Engineer: The target is a bacterial FeS cluster biogenesis domain-containing protein.

Target sequence: MSFPVVISKTAVPQIRRLLERKGKPGSFLRIGVKGGGCSGLEYLFALEEVAREGDFVWELDGVVIRLDPKSAKFLDGAALVYTGNLMGGGFAFENPNAERSCGCGTSFTPKRAG

Starting binder: DHRVSDRQFDAFVRALVAAVAAAIRAGRSDRELLRIVRRHARRFARRHGVSYQIIILEDDDDVDVQFFQRESRFGRGIRILFREARRELRRRQ

Computed backbone of the complex, before any changes:
Amino acid sequence: MSFPVVISKTAVPQIRRLLERKGKPGSFLRIGVKGGGCSGLEYLFALEEVAREGDFVWELDGVVIRLDPKSAKFLDGAALVYTGNLMGGGFAFENPNAERSCGCGTSFTPKRAG
Amino acid sequence: DHRVSDRQFDAFVRALVAAVAAAIRAGRSDRELLRIVRRHARRFARRHGVSYQIIILEDDDDVDVQFFQRESRFGRGIRILFREARRELRRRQ
Repeated sequence: MSFPVVISKTAVPQIRRLLERKGKPGSFLRIGVKGGGCSGLEYLFALEEVAREGDFVWELDGVVIRLDPKSAKFLDGAALVYTGNLMGGGFAFENPNAERSCGCGTSFTPKRAG
Repeated sequence: DHRVSDRQFDAFVRALVAAVAAAIRAGRSDRELLRIVRRHARRFARRHGVSYQIIILEDDDDVDVQFFQRESRFGRGIRILFREARRELRRRQ
């Protein structure tokens, strides 16, 4: 069964960087739906080393991503992108029902927060 | 028809950053900080008729919040680094 989420070319290098910085040998990225509010869903990205039964697996050039079947229900047809058009960037899921989203993100670190 | 201006988004960012900073000074946990992020994001989304998503990068203590307006292809987002925010506020004491 194919992987339910399109992993964009913009996301792969950023996932690799995360795995190289924080991962252990054999680590993969788990993506999942944590829950949702009235206007949106929350997602969790975590580095894990132990597969779960029924995981969907995506792999390219040593980057491994796993998605549980329950979360796949909510993410089927979505695309995982990295919005590198702004300083800092960030991960985002593009909805398969939306026209191509022009996801422009503002990355913010509160270094000057009083 | 609802539109989000640069000023409206900037005001949202200022309010969120101020609330997170106050919570850090009050000794609140990361779970409590995330509740603040959720509350501000939900209110902004409801007020302006946009959808949102929150991505929690557990191993980096990062939270990416992205807003999307379906009809306009407009997207705005903010990344909040809880660990860096705590470190910065502690250094200024």

All structures and binding changes here are computed predictions, not measurements.

What does Glu58Asp + Leu81Glu + Arg92Val do to the binder in the first trial?

Analyst: It is predicted to be harmless, and the start remains the reference. The shorter Asp58 keeps the backbone hydrogen bond to target Phe45 but loses contact with target Leu44. Glu81 only grazes target Arg21, and position 92 stays off the interface.

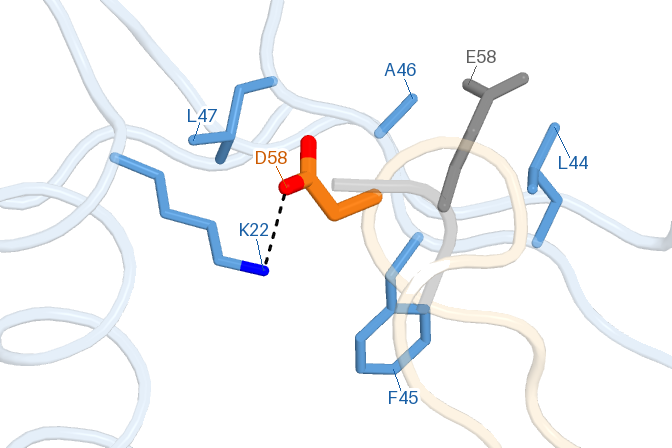
Glu58Asp near target Leu44 and Phe45, with the old side chain gray, the new one orange and target residues blue. Only one of the repeated predictions is pictured each time, with dashes for its possible hydrogen bonds; the description keeps to bonds found in a majority of the models.

Engineer: What about Ser72Gly?

Analyst: Predicted affinity decreases. Neither residue at this loop position makes steady target contact, so the cause is unclear, though the binder shifts and its Tyr52 loses a backbone bond to target Ser39.

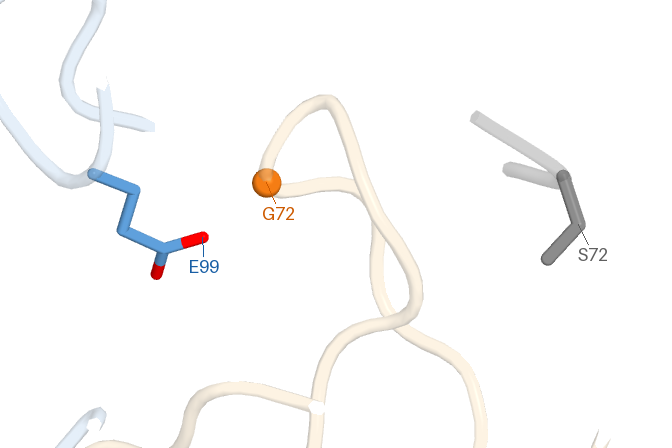
Ser72Gly near target Glu99, with the old binder laid onto the new pose.

Engineer: And Asp64Ser, in the second strand?

Analyst: This edit is predicted to be helpful and gives the new reference. Asp64 hydrogen-bonds to the backbone of target Phe91, whereas serine only brushes target Leu86 and Phe91 in a shifted pose. These contacts do not explain the gain.

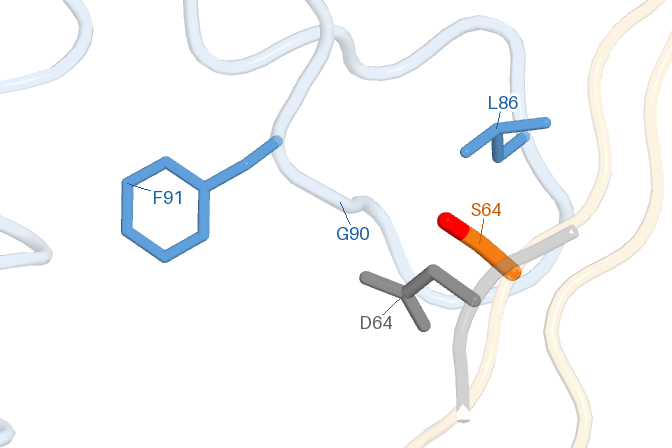
Asp64Ser beside target Leu86, Gly90 and Phe91.

Engineer: How does Ile24Ala + Gln53Pro + Glu58Asp compare?

Analyst: Predicted affinity decreases sharply, and the binder cannot be placed reliably. In the reference, its first-strand Gln53 rests on target Tyr43 and bonds to the backbone of target Phe93. Proline lacks a backbone NH and may distort that strand, but this trial does not isolate it.

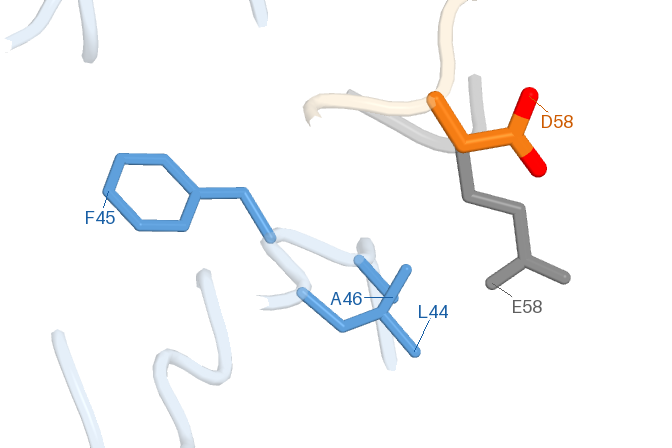
Glu58Asp near target Leu44, Phe45 and Ala46, with the variant laid onto the earlier pose.

Engineer: What happens with Arg42Glu + Ile54Phe + Ile78Tyr?

Analyst: The set is predicted to be very harmful, leaving no convincing complex. Binder Ile54 normally pairs its backbone with target Leu41 and Tyr43 and lies against target Glu42, where a ring may not fit. The charge reversal in the second helix, or the larger Tyr78 near target Leu86, could also contribute.

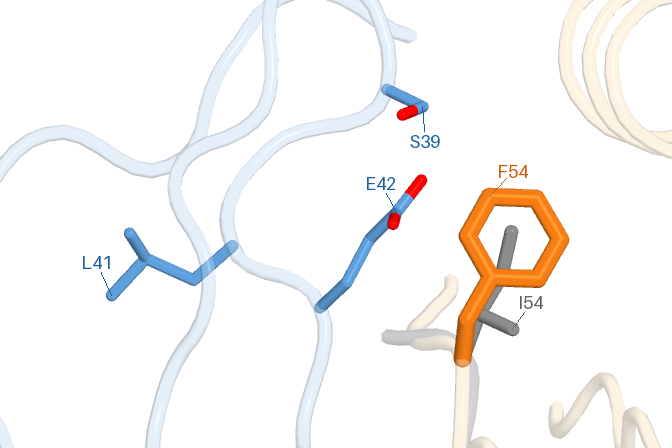
Ile54Phe with target Ser39, Leu41 and Glu42.

Engineer: And the loop edits Phe68Pro + Ser72Gly?

Analyst: Together they are predicted to be harmless, and the reference stays. Pro68 gives up a light touch on target Phe93, while Gly72 gains a backbone bond to target Asn95. Elsewhere, binder Asp59 and Asp60 release target Leu47 and Arg21, so gains and losses may cancel.

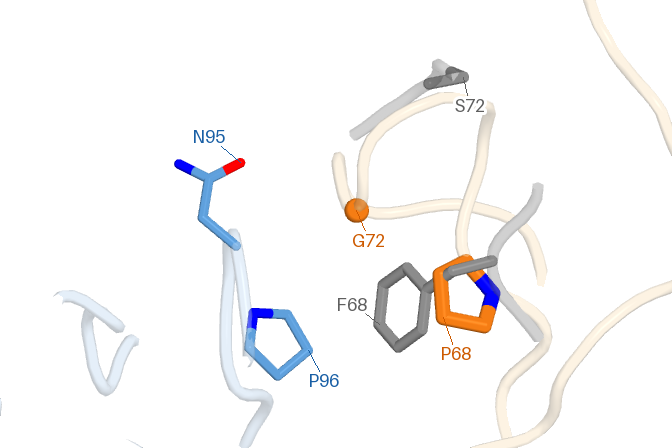
Phe68Pro + Ser72Gly near target Asn95 and Pro96, with the old binder laid onto the new pose.

Engineer: What about Gln66Asn + Phe68Pro?

Analyst: Predicted affinity increases, and both edits enter the reference. In the second strand, Gln66 lies against target Leu86 and Ala92. Asn66 keeps the latter contact and bonds to the backbone of target Phe91, while Pro68 has no steady partner. The shorter amide may suit that backbone better, though neither edit is tested alone.

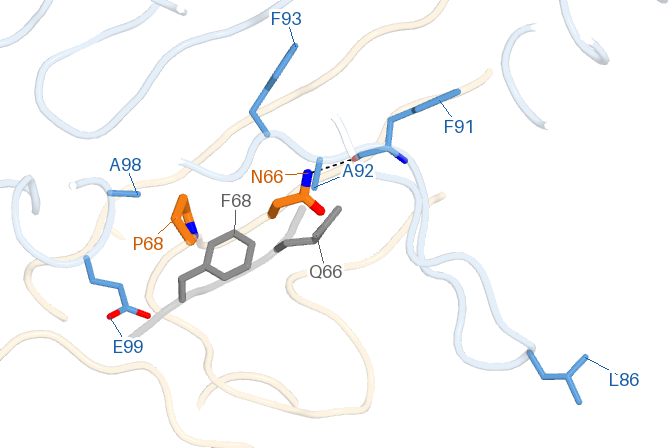
Gln66Asn + Phe68Pro with target Leu86, Phe91, Ala92 and Phe93.

Engineer: How does Ile56Asp + Arg76Tyr fare?

Analyst: It is predicted to be severely harmful, with no dependable binding pose. Binder Ile56 covers target Leu44 and pairs with the backbone of target Tyr43 and Phe45, while binder Arg76 forms a salt bridge with target Glu94. Putting a charge against leucine and removing an ion pair could both be costly.

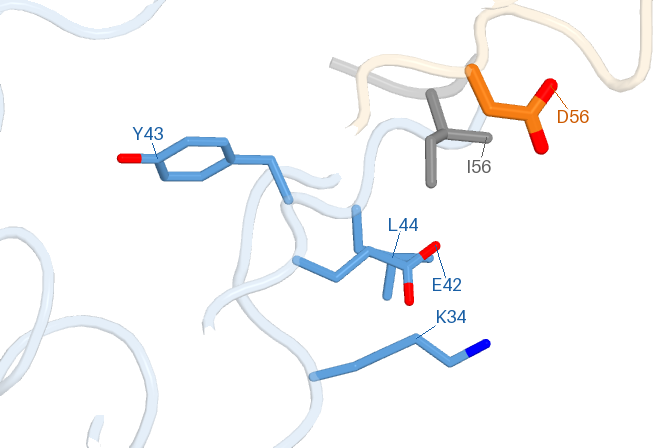
Ile56Asp among target Lys34, Glu42, Tyr43 and Leu44.

Engineer: And Leu57Phe + Glu71Tyr?

Analyst: Predicted affinity decreases. Phe57 keeps leucine's contacts with target Leu18 and Phe45 and adds target Phe91, while Tyr71 removes a like-charge approach to target Glu99. Both look favorable and leave the result unexplained, although binder Tyr52 loses its bond to target Gly37.

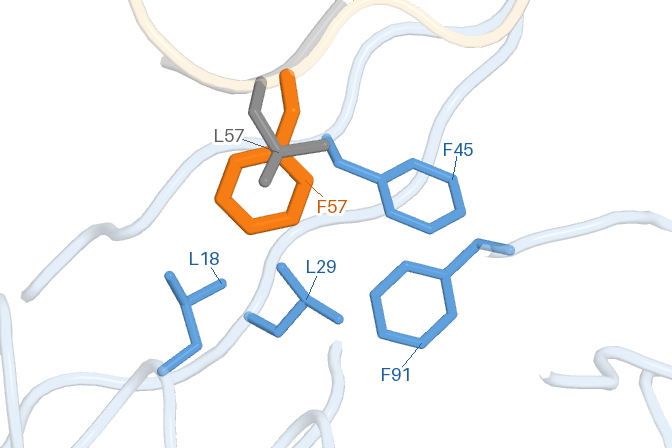
Leu57Phe among target Leu18, Leu29, Phe45 and Phe91.

Engineer: What does Ser72Gly alone do on this reference?

Analyst: Here it is predicted to be harmless, and it is not kept. Gly72 now skims target Glu94, Asn95 and Pro96. The binder gains packing on target Met87 and Ala92, but its Asn66 loses the bond to target Phe91. The edit's effect seems to depend on the surrounding sequence.

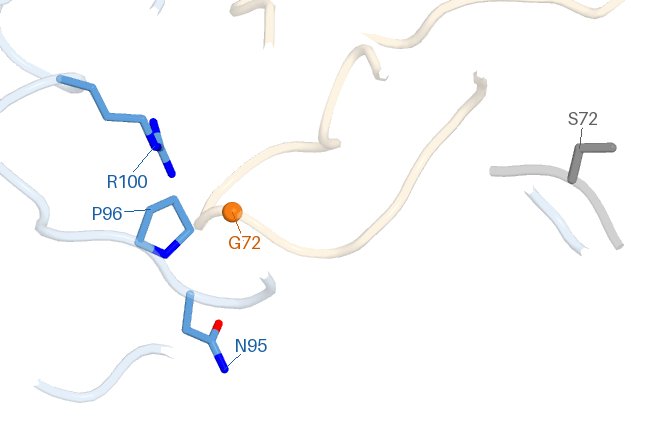
Ser72Gly near target Asn95, Pro96 and Arg100, with the old binder laid onto the new pose.

Engineer: What about Arg42Gly + Arg79His?

Analyst: Predicted affinity decreases greatly. Binder Arg42 forms a salt bridge with target Glu42 in the reference; glycine removes it and may loosen the helix. In the third strand, His79 still lies along target Gly89 and Gly90 and bonds to the former, but loses arginine's bonds to target Tyr82 and Gly88. Either edit could be responsible.

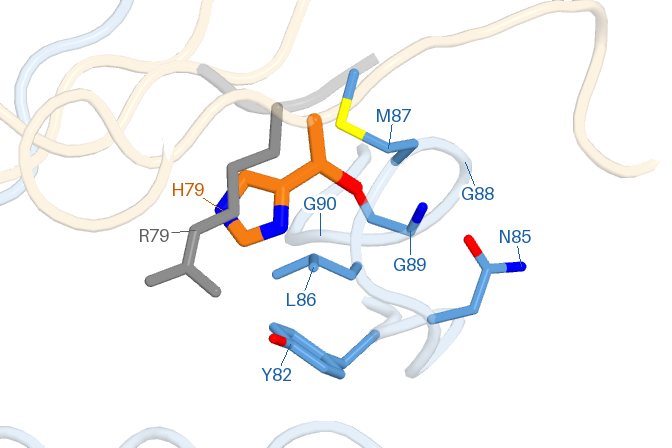
Arg79His beside target Tyr82, Gly88, Gly89 and Gly90.

Engineer: And Val50Leu + Leu57Trp + Glu58Trp?

Analyst: This trial is predicted to be very harmful. Trp57 additionally reaches target Leu29 and Phe91, Trp58 trades a bond to target Leu47 for packing on target Leu44 and Ala46, and Leu50 leaves target Ser39. The binder moves, and its Tyr52 loses bonds to target Gly37 and Leu41. The added bulk may disturb the strand pairing.

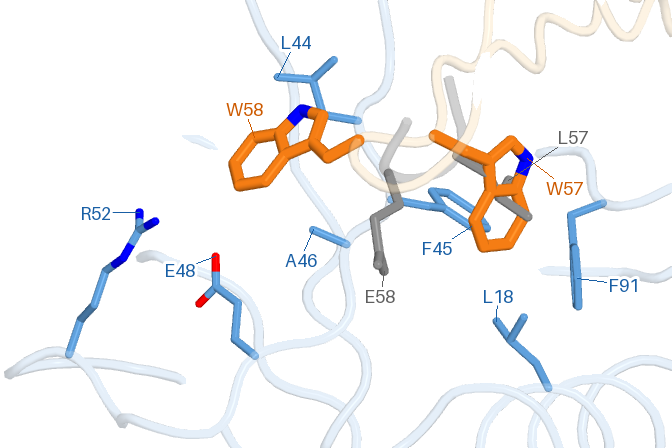
Leu57Trp + Glu58Trp with target Leu18, Leu44, Phe45, Ala46 and Phe91.

Engineer: How about Leu57Phe + Arg79Asn?

Analyst: Predicted affinity decreases steeply. Phe57 exchanges target Leu18 for Phe91. Asn79 loses the bonds to target Tyr82 and Gly88 and only skims the target's glycine-rich loop, perhaps for lack of reach. In the shifted pose, binder Tyr52 again unpairs from target Leu41.

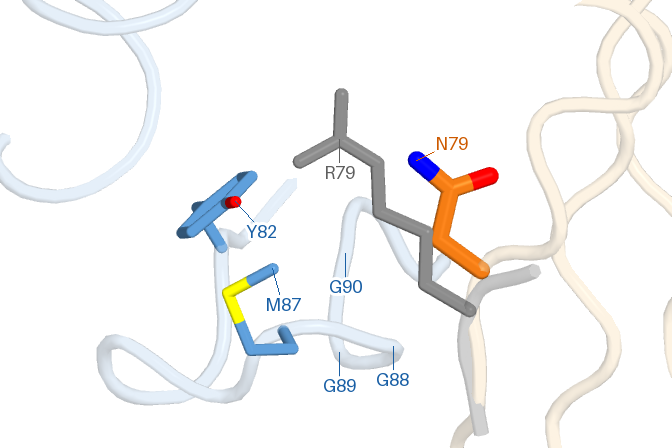
Arg79Asn near target Tyr82 and Met87 through Gly90.

Engineer: What comes of Ile54Asn + Leu57Trp?

Analyst: The pair is predicted to be highly harmful, and no trustworthy pose emerges. Asparagine favors strands less than isoleucine, which may weaken pairing with target Leu41 and Tyr43. Tryptophan may also crowd leucine's place beside target Leu18 and Phe45.

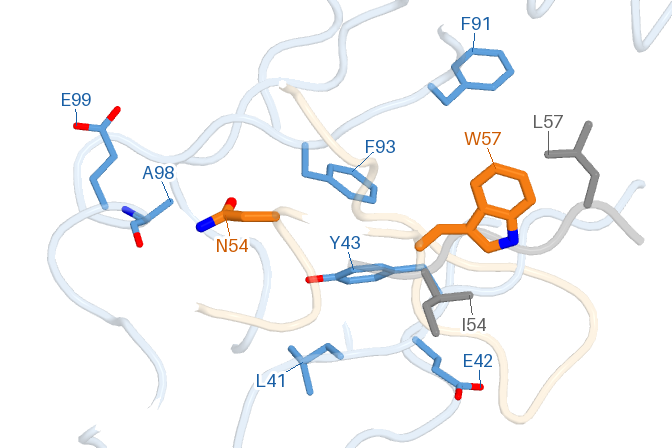
Ile54Asn + Leu57Trp with target Leu41, Glu42, Tyr43 and Phe91, the variant laid onto the earlier pose.

Engineer: And Asp6Arg + Ser64Asp + Ser72Gly?

Analyst: Predicted affinity increases, making this the reference. Where Ser64 has only light contacts, the restored Asp64 sits against target Gly90 and bonds to the backbone of target Phe91. Gly72 grazes target Glu94 and Asn95, and position 6 remains without a steady partner. The binder's first strand gains packing on target Lys34 and Phe91, though contacts with target Leu18 and Tyr82 fade. No single edit earns the credit, especially as removing Asp64 is predicted to help in the starting design.

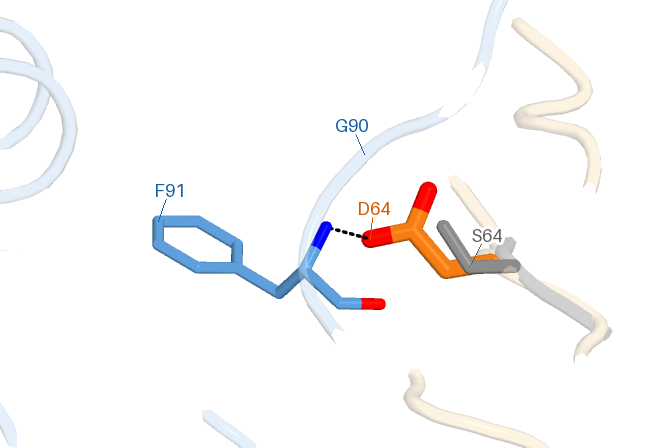
Ser64Asp beside target Gly90 and Phe91.

Engineer: What about Asn66Gln + Arg79Asn?

Analyst: That is predicted to be very harmful. Gln66 still meets target Ala92 but loses the bond to target Phe91. Arg79 lightly touches target Tyr82 and Gly88 through Phe91, whereas Asn79 brushes only target Gly89. The pose shifts and binder Tyr52 unpairs from target Leu41, suggesting that these positions help align the first strand.

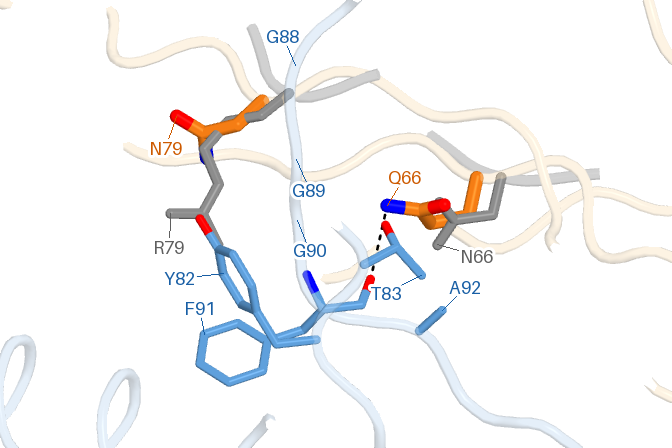
Asn66Gln + Arg79Asn with target Tyr82 and Gly88 through Ala92.

Engineer: Which design is best overall?

Analyst: The one carrying Asp6Arg + Gln66Asn + Phe68Pro + Ser72Gly, with Asp64 as at the start. Its modelled interface is confident, and its predicted affinity is far above the starting binder's.

Final binder: DHRVSRRQFDAFVRALVAAVAAAIRAGRSDRELLRIVRRHARRFARRHGVSYQIIILEDDDDVDVNFPQREGRFGRGIRILFREARRELRRRQ

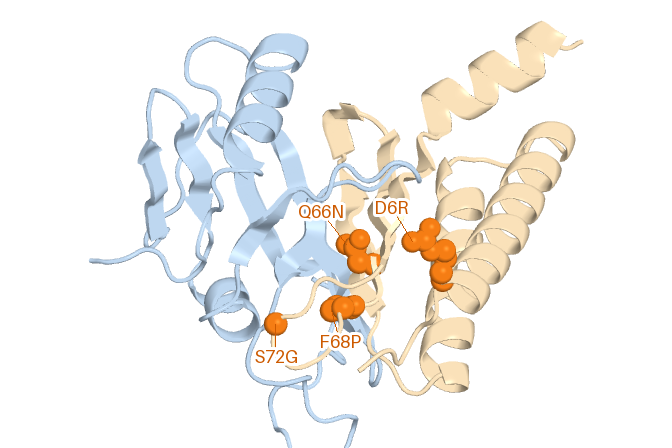
The final complex, with the target pale blue, the binder pale orange and side chains that differ from the start as orange spheres.

Engineer: So what does this target want from a binder?

Analyst: The predictions favor a binder segment, Tyr52 through Glu58, that pairs backbone to backbone with target Ser39 through Phe45. Strand-friendly isoleucines at binder positions 54 to 56 and a moderately sized Leu57 supply the packing, with Gln53 bonding to target Phe93.

Beside that strand, the favored design has short polar side chains, Asp64 and Asn66, at the backbone of target Phe91, and a long Arg79 along the target's glycine-rich loop. Salt bridges join binder Arg38 to target Glu42 and binder Asp60 to target Arg21.

The predictions disfavor binders with proline at 53, phenylalanine or asparagine at 54, aspartate at 56, large aromatics at 57, or histidine or asparagine at 79. Each appears only alongside other edits, so those warnings are inferences. Overall, they favor preserving the strand pairing over adding bulk for extra contact.